How do you grip a surface made largely of loops, where prolines and a few other nonpolar side chains sit among charged residues and polar backbone groups? That is the problem at this site on a cysteine methyltransferase from Actinomycetota: covering the greasy parts without leaving the polar ones short of partners. All structures and binding outcomes here are computed, not measured.

The target sequence, possibly a single domain: MADDARARRILDGVRAIPEGFVRTYGDLDPAAPRLVGRVLAGCPADVPWHRVVRADGALTQADRQAALLRADGVPLTAVGRVDLAAARLPLPPGEHLG

The starting minibinder, 92 residues long: SPEEYFERIASGVEDPEGAEFFRELLASYPPDILEAIYSDPEFFIKQMIALAEKKLKRAIKEGDKENVEKYRKRLKVYRRILEIIREEARAA

Predicted structure:
């Protein structure tokens, strides 16, 4: 019930990532980035899971994820990491207000 | 407001089909994504241009006439939007 709602929120967040951009696991759920990984492992076919990367730009699904990201137009480094400065969707302006 | 800003940008696009395409694109995003785009609209549109350029190049190589026309139209719209964004930033 609560886990279902949180999973749905995570999936909706991933569906919202525009082609050509990425977000990190922590971007989708700062309190539980490993939960994001579990939710994406079983996600429906329409979810663009390949647009979610590690905080350092590393890919969890190596060649398969890299191929999908290249098809999206996301630049990858020679070692297969995403350049987050070039592709990570910016945070909203109010994120850092305390 | 983001709504006012993006409508002002869209209204500057002379091609009504292009303006409507841009409005529909933005309407497809939830509010937090729109706020993220609003925080750096030049970055967003430059990335959309880069993506469309890559897809156009591939479509030309493959002889995919439908996608050549599609991405050529998108590029024209995105490039015009980039000009408007820069004009708005300069006027501020």
């Amino acid at each position: 019930m609560a886990d279902d709602a949180r999973a749905r929120r995570i999936l909706d967040g991933v569906r919202a990532i525009p082609e050509g951009f990425v977000r990190t696991y922590g971007d989708l759920d700062p309190a539980a980035p490993r939960l994001v990984g579990r939710v994406l492992a079983g996600c429906p076919a329409d979810v663009p899971w390949h647009r979610v990367v590690r905080a350092d730009g590393a890919l969890t699904q190596a060649d398969r994820q890299a191929a999908l990201l290249r098809a999206d137009g996301v630049p990858l480094t020679a070692v297969g990491r995403v350049d987050l400065a070039a592709a990570r969707l910016p945070l909203p302006p109010g994120e850092h207000l305390g | 407001s983001p709504e006012e800003y993006f409508e002002r940008i869209a209204s500057g696009v002379e091609d009504p089909e292009g303006a409507e395409f841009f409005r529909e694109l933005l309407a497809s995003y939830p509010p937090d994504i729109l706020e993220a785009i609003y925080s750096d609209p030049e970055f967003f549109i430059k990335q959309m241009i880069a993506l469309a350029e890559k897809k156009l190049k591939r479509a030309i190589k493959e002889g995919d006439k439908e996608n050549v026309e599609k991405y050529r139209k998108r590029l024209k719209v995105y490039r015009r939007i980039l000009e408007i964004i820069r004009e708005e930033a300069r006027a501020a």

At the outset, the binder's third helix lies against the target's Ala16 and the proline-rich stretch from Leu89 to Pro93. Its fourth helix covers target Glu19, Phe21, Gly73 and Ala86. Each variant is compared with the parent, meaning the best design so far, and only improvements are carried forward.

## Variant 1: position 36

For alanine 36 to leucine, predicted binding is lower. The binder's alanine, in helix 3, rests against target Leu89 and Pro90, whereas the leucine variant has no reliable docking arrangement. A methyl group may be about all that fits here.

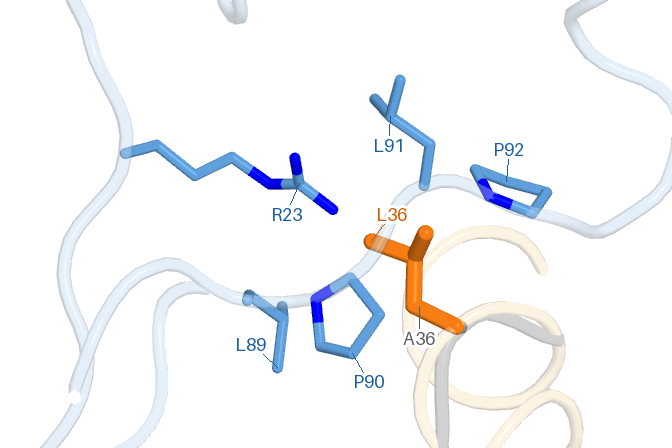
Alanine 36 to leucine overlaid on the parent's pose, with the old side chain gray, the new one orange, and target residues including Leu89 and Pro90 blue. Each close-up shows one of several predicted models, with close polar atoms joined by dashes; a bond that most other predictions lack is treated as absent in the text.

## Variant 2: positions 36 and 39

With alanine 36 to leucine and serine 39 to leucine, modelled affinity probably sinks below the parent's. The binder's Ser39 originally meets target Pro93. Extra hydrophobic surface could suit a proline ring, but the binding mode remains uncertain, and the second leucine does not rescue the first.

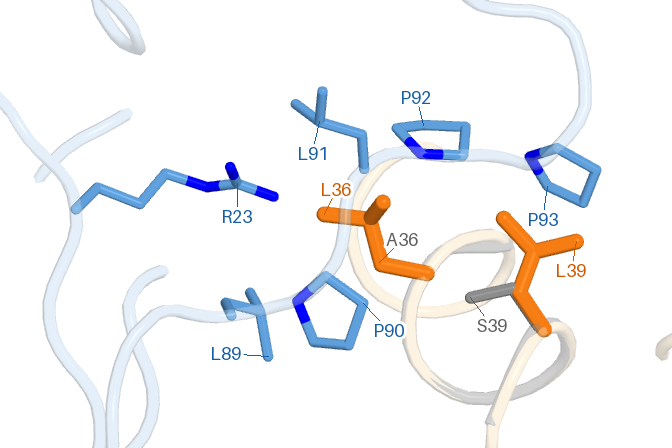
Alanine 36 and serine 39, each to leucine, overlaid on the parent's pose beside target Leu89, Pro90 and Pro93.

## Variant 3: positions 35 and 36

After glutamate 35 to glutamine and alanine 36 to isoleucine, computed binding is worse than the parent's. This removes a charge beside target Pro92 and adds branched bulk beside target Leu89 and Pro90. No dependable complex emerges. Crowding at 36 would fit, though the glutamine's effect cannot be separated out.

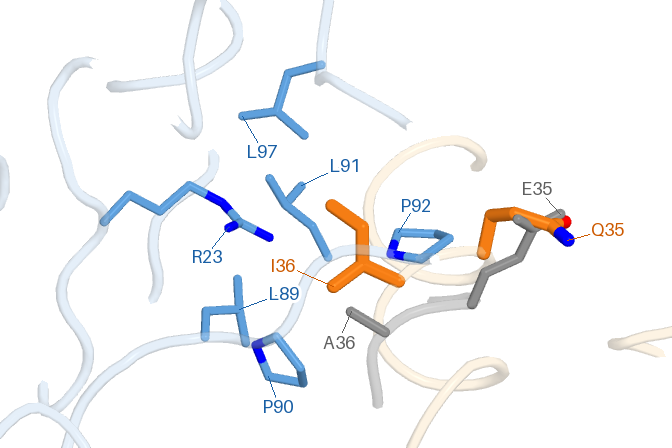
Glutamate 35 to glutamine and alanine 36 to isoleucine, with target Leu89, Pro90 and Pro92.

## Variant 4: position 32

With aspartate 32 to glutamate, the binder is predicted to bind better, and this becomes the parent. Either acid, in helix 3, only grazes target Pro92, so local contacts do not explain the gain. The differences appear in helix 4, where binder Gln47 gains a hydrogen bond to the target's Gly20 backbone and binder Met48 settles against target Phe21.

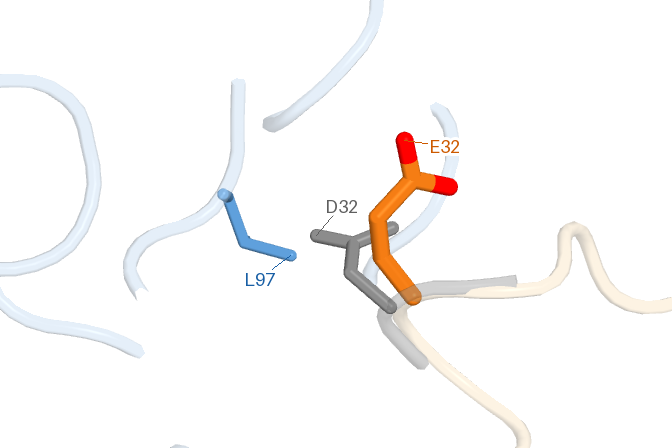
Aspartate 32 to glutamate, with target Leu97.

## Variant 5: position 48

The modelled effect of methionine 48 to leucine is negative. Methionine lies against target Phe21, while leucine scarcely reaches it, and binder Gln47 loses its bond to target Gly20. The flexible, unbranched methionine probably reaches the ring more easily than an equally greasy but shorter side chain.

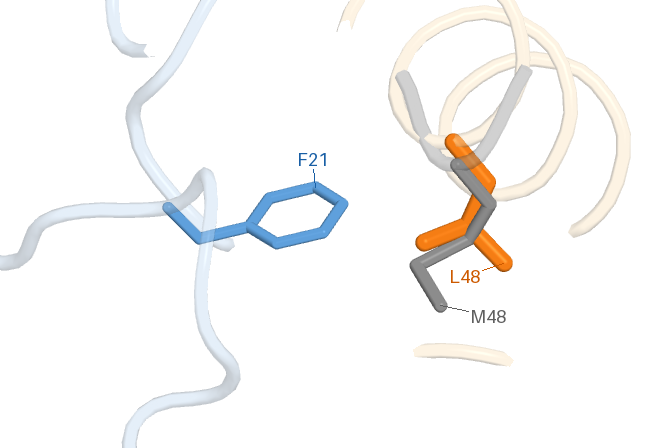
Methionine 48 to leucine, with target Phe21.

## Variant 6: position 51

For leucine 51 to phenylalanine, predicted binding is much lower. The leucine, in helix 4, leans on target Glu19, but the variant cannot be placed with confidence. A large, rigid ring may be hard to accommodate against this loop.

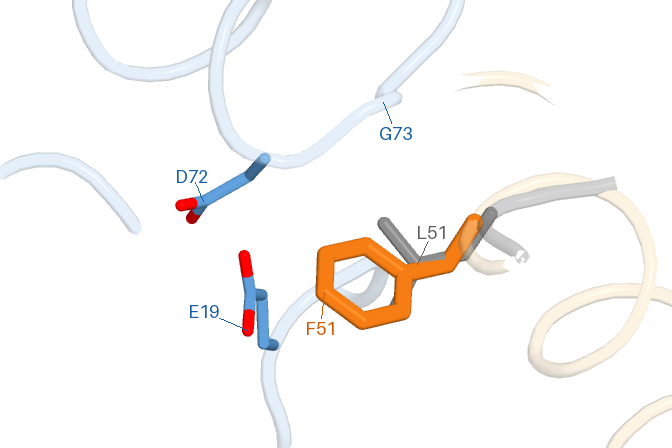
Leucine 51 to phenylalanine overlaid on the parent's pose, with target Glu19, Asp72 and Gly73.

## Variant 7: positions 47 and 54

With glutamine 47 to leucine and lysine 54 to serine, expected affinity falls far below the parent's, and the docking becomes uncertain. The binder's Gln47 contacts target Phe21 and hydrogen-bonds to the backbone of target Gly20 and Ala86, which a leucine side chain cannot do. Serine also lacks the lysine's reach toward target Gly73, so either mutation could contribute.

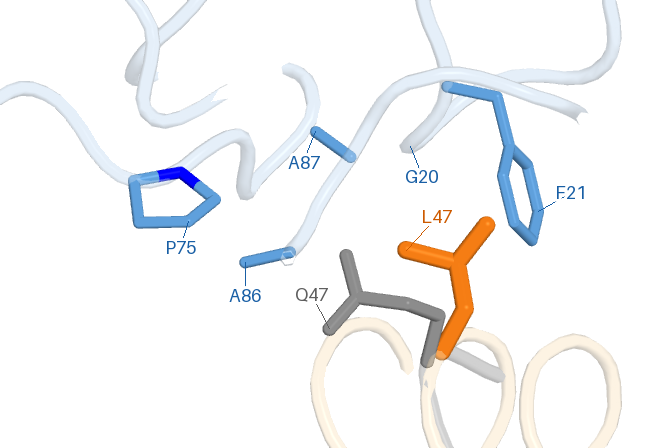
Glutamine 47 to leucine overlaid on the parent's pose, with target Gly20, Phe21 and Ala86.

## Variant 8: positions 51 and 58

After leucine 51 to lysine and arginine 58 to glutamate, computed binding is far worse. Lysine looks like a natural partner for target Glu19, and the binder's Arg58 only brushes target Ala71. Yet these helix 4 charge changes leave no trustworthy complex, so contacts cannot tell us which is responsible.

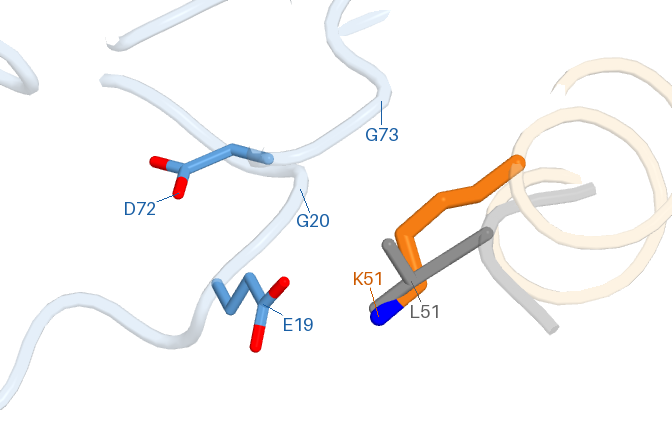
Leucine 51 to lysine, with target Glu19 and Asp72.

## Variant 9: position 43

With phenylalanine 43 to tyrosine, the binder is expected to bind much more weakly. Its Phe43, in helix 4, nestles among target Phe21, Ala86, Ala87, Arg88 and Pro90. The variant finds no convincing orientation, perhaps because burying a hydroxyl in this largely nonpolar space is costly.

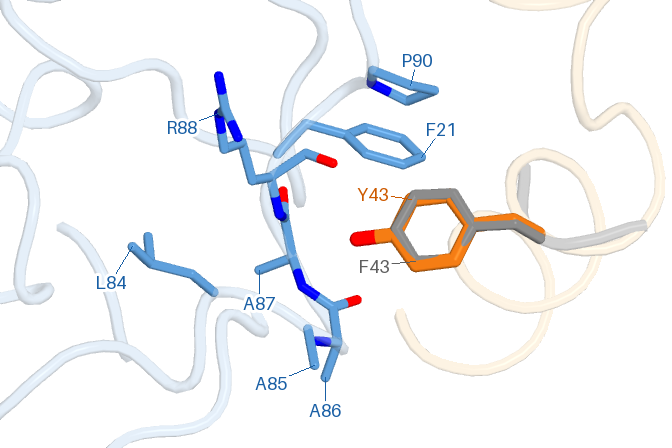
Phenylalanine 43 to tyrosine overlaid on the parent's pose, with target Phe21, Ala86 and Pro90.

## Variant 10: positions 25 and 36

The predicted effect of leucine 25 to valine with alanine 36 to methionine is strongly negative, with no well-defined complex. The binder's Leu25, in helix 2, has no lasting target contact, while its Ala36 touches target Leu89. Even flexible bulk may be too much at 36, although valine could also unsettle helix 2.

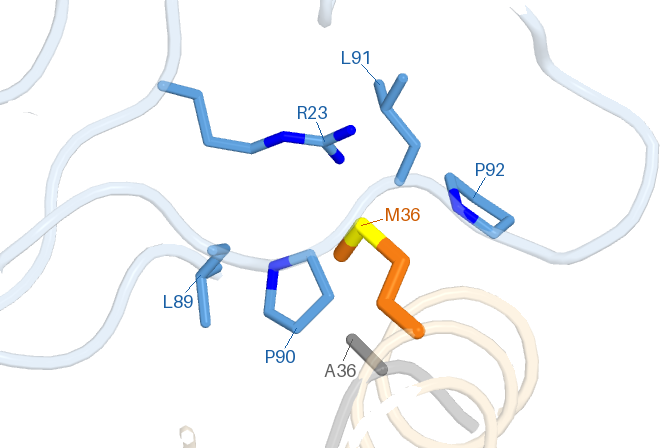
Alanine 36 to methionine, with target Leu89 and Pro90.

## Variant 11: positions 37 and 47

For isoleucine 37 to phenylalanine with glutamine 47 to arginine, modelled binding is higher, and both enter the parent. Where isoleucine makes no consistent contact, the new helix 3 ring reaches target Phe21 and Leu89. Arginine keeps the contact with target Phe21 and the Gly20 backbone bond, and bonds to target Gly73's backbone in place of Ala86's.

Binder Ala36 also regains target Pro90, while binder Phe44 leaves target Phe21. Added nonpolar burial and arginine's long reach to backbone carbonyls are both plausible benefits, but neither is isolated.

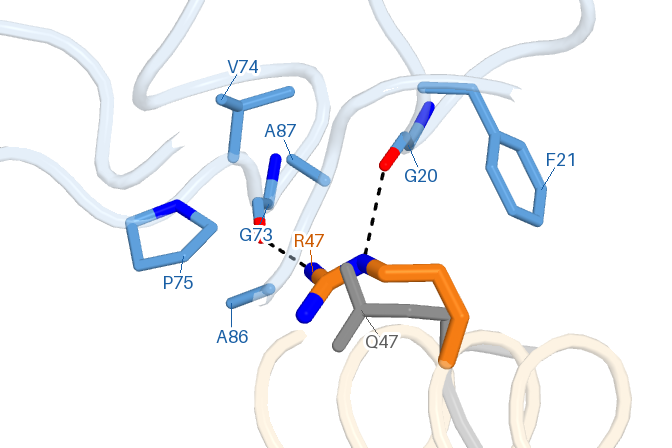
Glutamine 47 to arginine, with target Gly20, Phe21 and Gly73.

## Variant 12: positions 51 and 54

With leucine 51 to lysine and lysine 54 to glutamate, predicted affinity probably stays level, so the parent stands. The new lysine still lies against target Glu19 and adds a salt bridge and a backbone hydrogen bond to it. However, binder position 54 gives up its bond to target Arg70's backbone and its contact with target Gly73, and binder Ala36 loses target Pro90. Gains and losses may cancel.

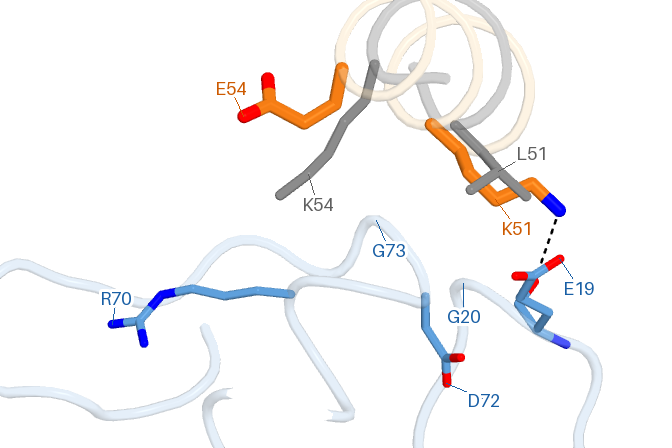
Leucine 51 to lysine and lysine 54 to glutamate, with target Glu19, Arg70 and Gly73.

## Variant 13: positions 35 and 51

After glutamate 35 to histidine and leucine 51 to lysine, computed binding is worse than the parent's. Binder position 35 shifts from target Pro93 to Pro92, and binder Ala36 loses target Pro90. This time the lysine trades packing against target Glu19 for a backbone hydrogen bond, without a salt bridge. Nearby opposite charges do not always pair.

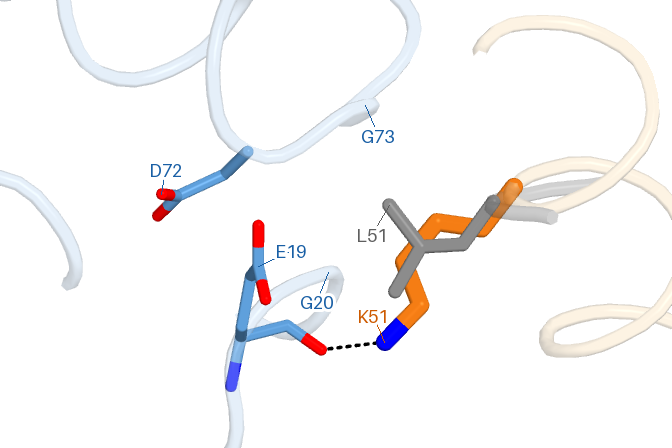
Leucine 51 to lysine, with target Glu19, Gly20 and Asp72.

## Variant 14: positions 43 and 51

With phenylalanine 43 to leucine and leucine 51 to histidine, the binder is predicted to bind far worse, and its placement is unresolved. Leucine offers less surface to target Phe21, Ala86, Ala87 and Pro90, while histidine puts a ring beside target Glu19. Either could be harmful.

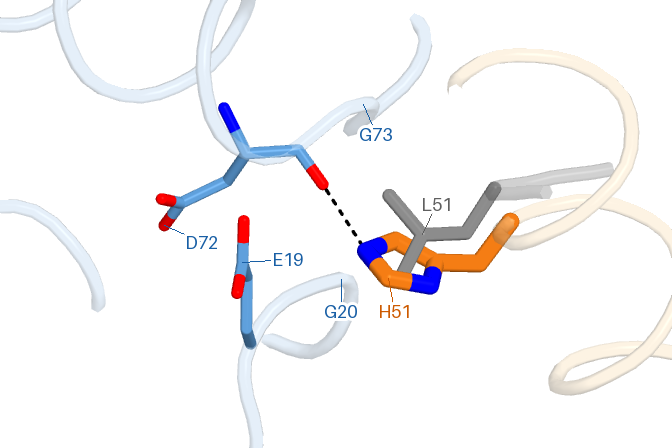
Leucine 51 to histidine, with target Glu19 and Gly73.

## Variant 15: position 43 in the current parent

The modelled effect of phenylalanine 43 to tyrosine, now alongside binder Phe37 and Arg47, is negative. Tyrosine stays against target Ala86 and Pro90 and hydrogen-bonds to the backbone of target Ala87 and Arg88, but loses target Phe21. Binder Ala36 and Leu51 also part from target Pro90 and Glu19, respectively. Accommodating the hydroxyl seems to cost more than its bonds return.

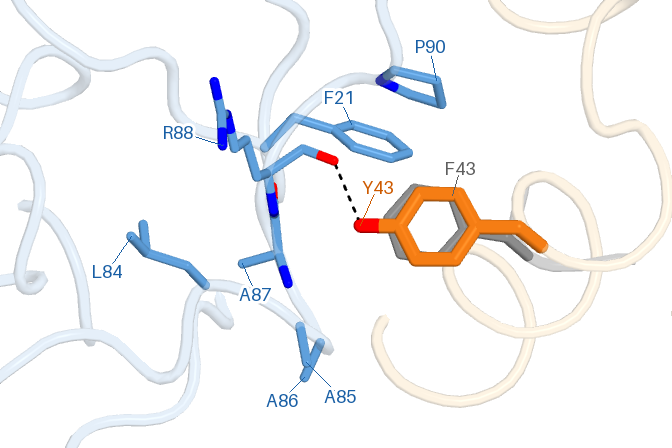
Phenylalanine 43 to tyrosine, with target Phe21, Ala87 and Arg88.

## Variant 16: alanine at position 43

For phenylalanine 43 to alanine, expected binding is much lower, with no credible docked structure. A methyl group cannot span the space between target Phe21 and Pro90. This single mutation suggests that the ring itself anchors the interface.

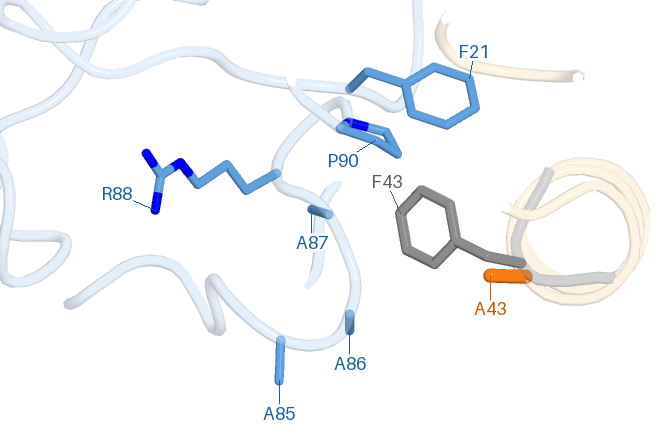
Phenylalanine 43 to alanine overlaid on the parent's pose, with target Phe21, Ala86 and Pro90.

## Variant 17: position 51

With leucine 51 to valine, modelled affinity probably rises above the parent's, and valine is carried forward. It preserves the contact with target Glu19, while binder Arg47, a helical turn away, gains contact with target Ala87. The smaller side chain may let helix 4 seat more comfortably.

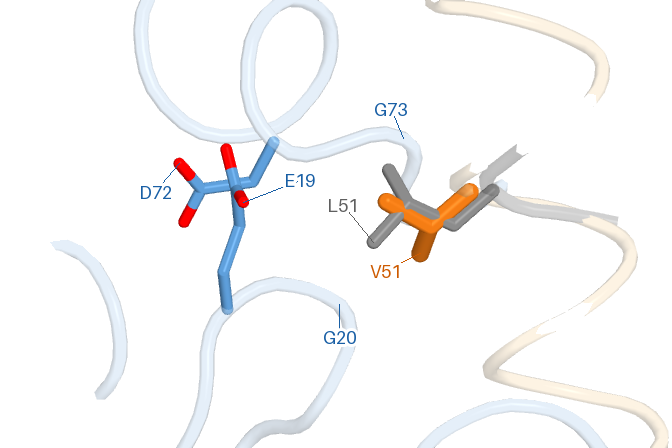
Leucine 51 to valine, with target Glu19, Gly20 and Gly73.

## Variant 18: position 54

After lysine 54 to alanine, predicted binding is on par with the parent's, so lysine stays. Alanine loses the bond to target Arg70's backbone and only skims target Gly73. Binder Phe44 replaces Phe37 against target Phe21, and binder Tyr29 and Phe37 leave target Pro18. The lysine appears dispensable here despite its hydrogen bond.

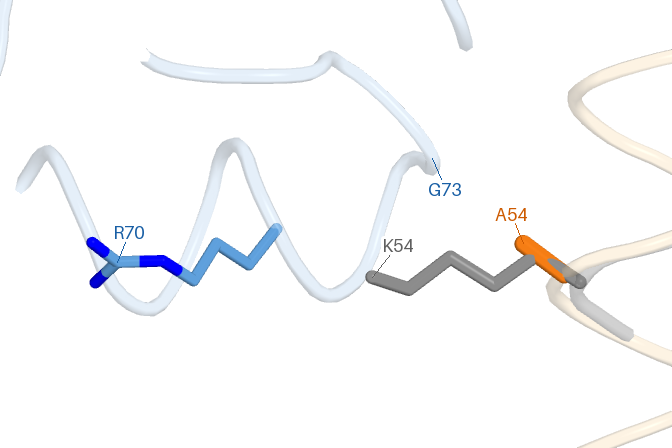
Lysine 54 to alanine, with target Arg70 and Gly73.

## Variant 19: positions 25 and 35

With leucine 25 to tyrosine and glutamate 35 to arginine, the binder is expected to bind better, and both are kept. Binder position 35 moves from target Pro92 to lie against target Glu95 in a salt bridge. The tyrosine makes glancing contact with target Pro18, where leucine has no steady partner.

Binder Pro30 and Arg47 pick up target Ala16 and Pro75, respectively, while binder Ile33 loses target Pro18. Charge pairing is an appealing explanation, but the tyrosine may contribute too.

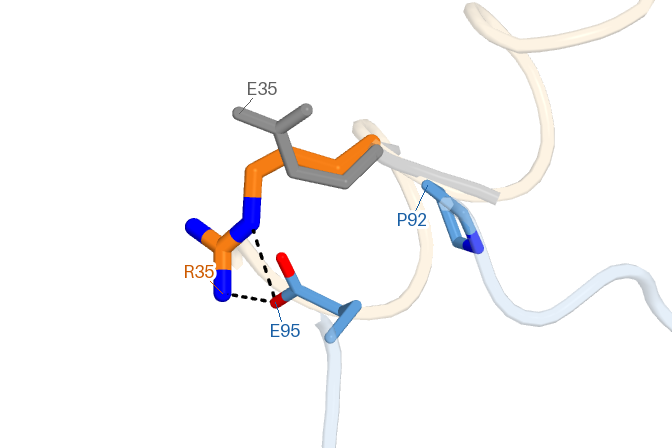
Glutamate 35 to arginine, with target Pro92 and Glu95.

## What this target wants

Variant 19 is the best design, with a confidently modelled interface and far better predicted binding than the start. It carries Tyr25, Glu32, Arg35, Phe37, Arg47 and Val51.

Its sequence: SPEEYFERIASGVEDPEGAEFFREYLASYPPEILRAFYSDPEFFIKRMIAVAEKKLKRAIKEGDKENVEKYRKRLKVYRRILEIIREEARAA

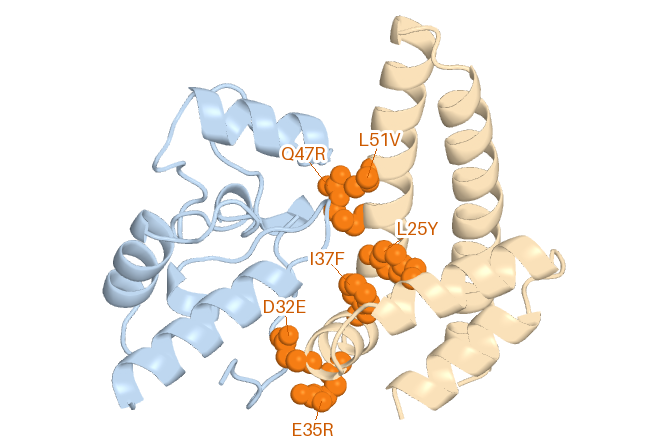
The final complex, with the target pale blue, the binder pale orange, and side chains that differ from the start as orange spheres.

The predictions favor a nonpolar cluster around the target's Phe21, supplied by binder Phe43, Met48 and Phe37. The evidence is strongest for phenylalanine at 43, and methionine outperforms leucine at 48. Beside this cluster, they favor a long hydrogen-bond donor at binder position 47, where arginine ends up bonding to the backbone of target Gly20, Gly73 and Ala86. Its benefit is only seen together with Phe37.

Around the edges, the predictions favor compact binder residues: alanine at 36, against target Leu89, and valine at 51, although that valine is not among the final design's main contacts. They also favor glutamate at 32, for unclear reasons, and arginine at 35 facing target Glu95, tested together with Tyr25. Binder Lys55 pairs with target Glu19 in both the starting and final designs but is never varied.

On this computed evidence, avoid enlarging binder position 36, putting a ring at 51, or shrinking or hydroxylating Phe43. Be wary, too, of any new hydrogen bond that comes at the cost of packing against the target's Phe21.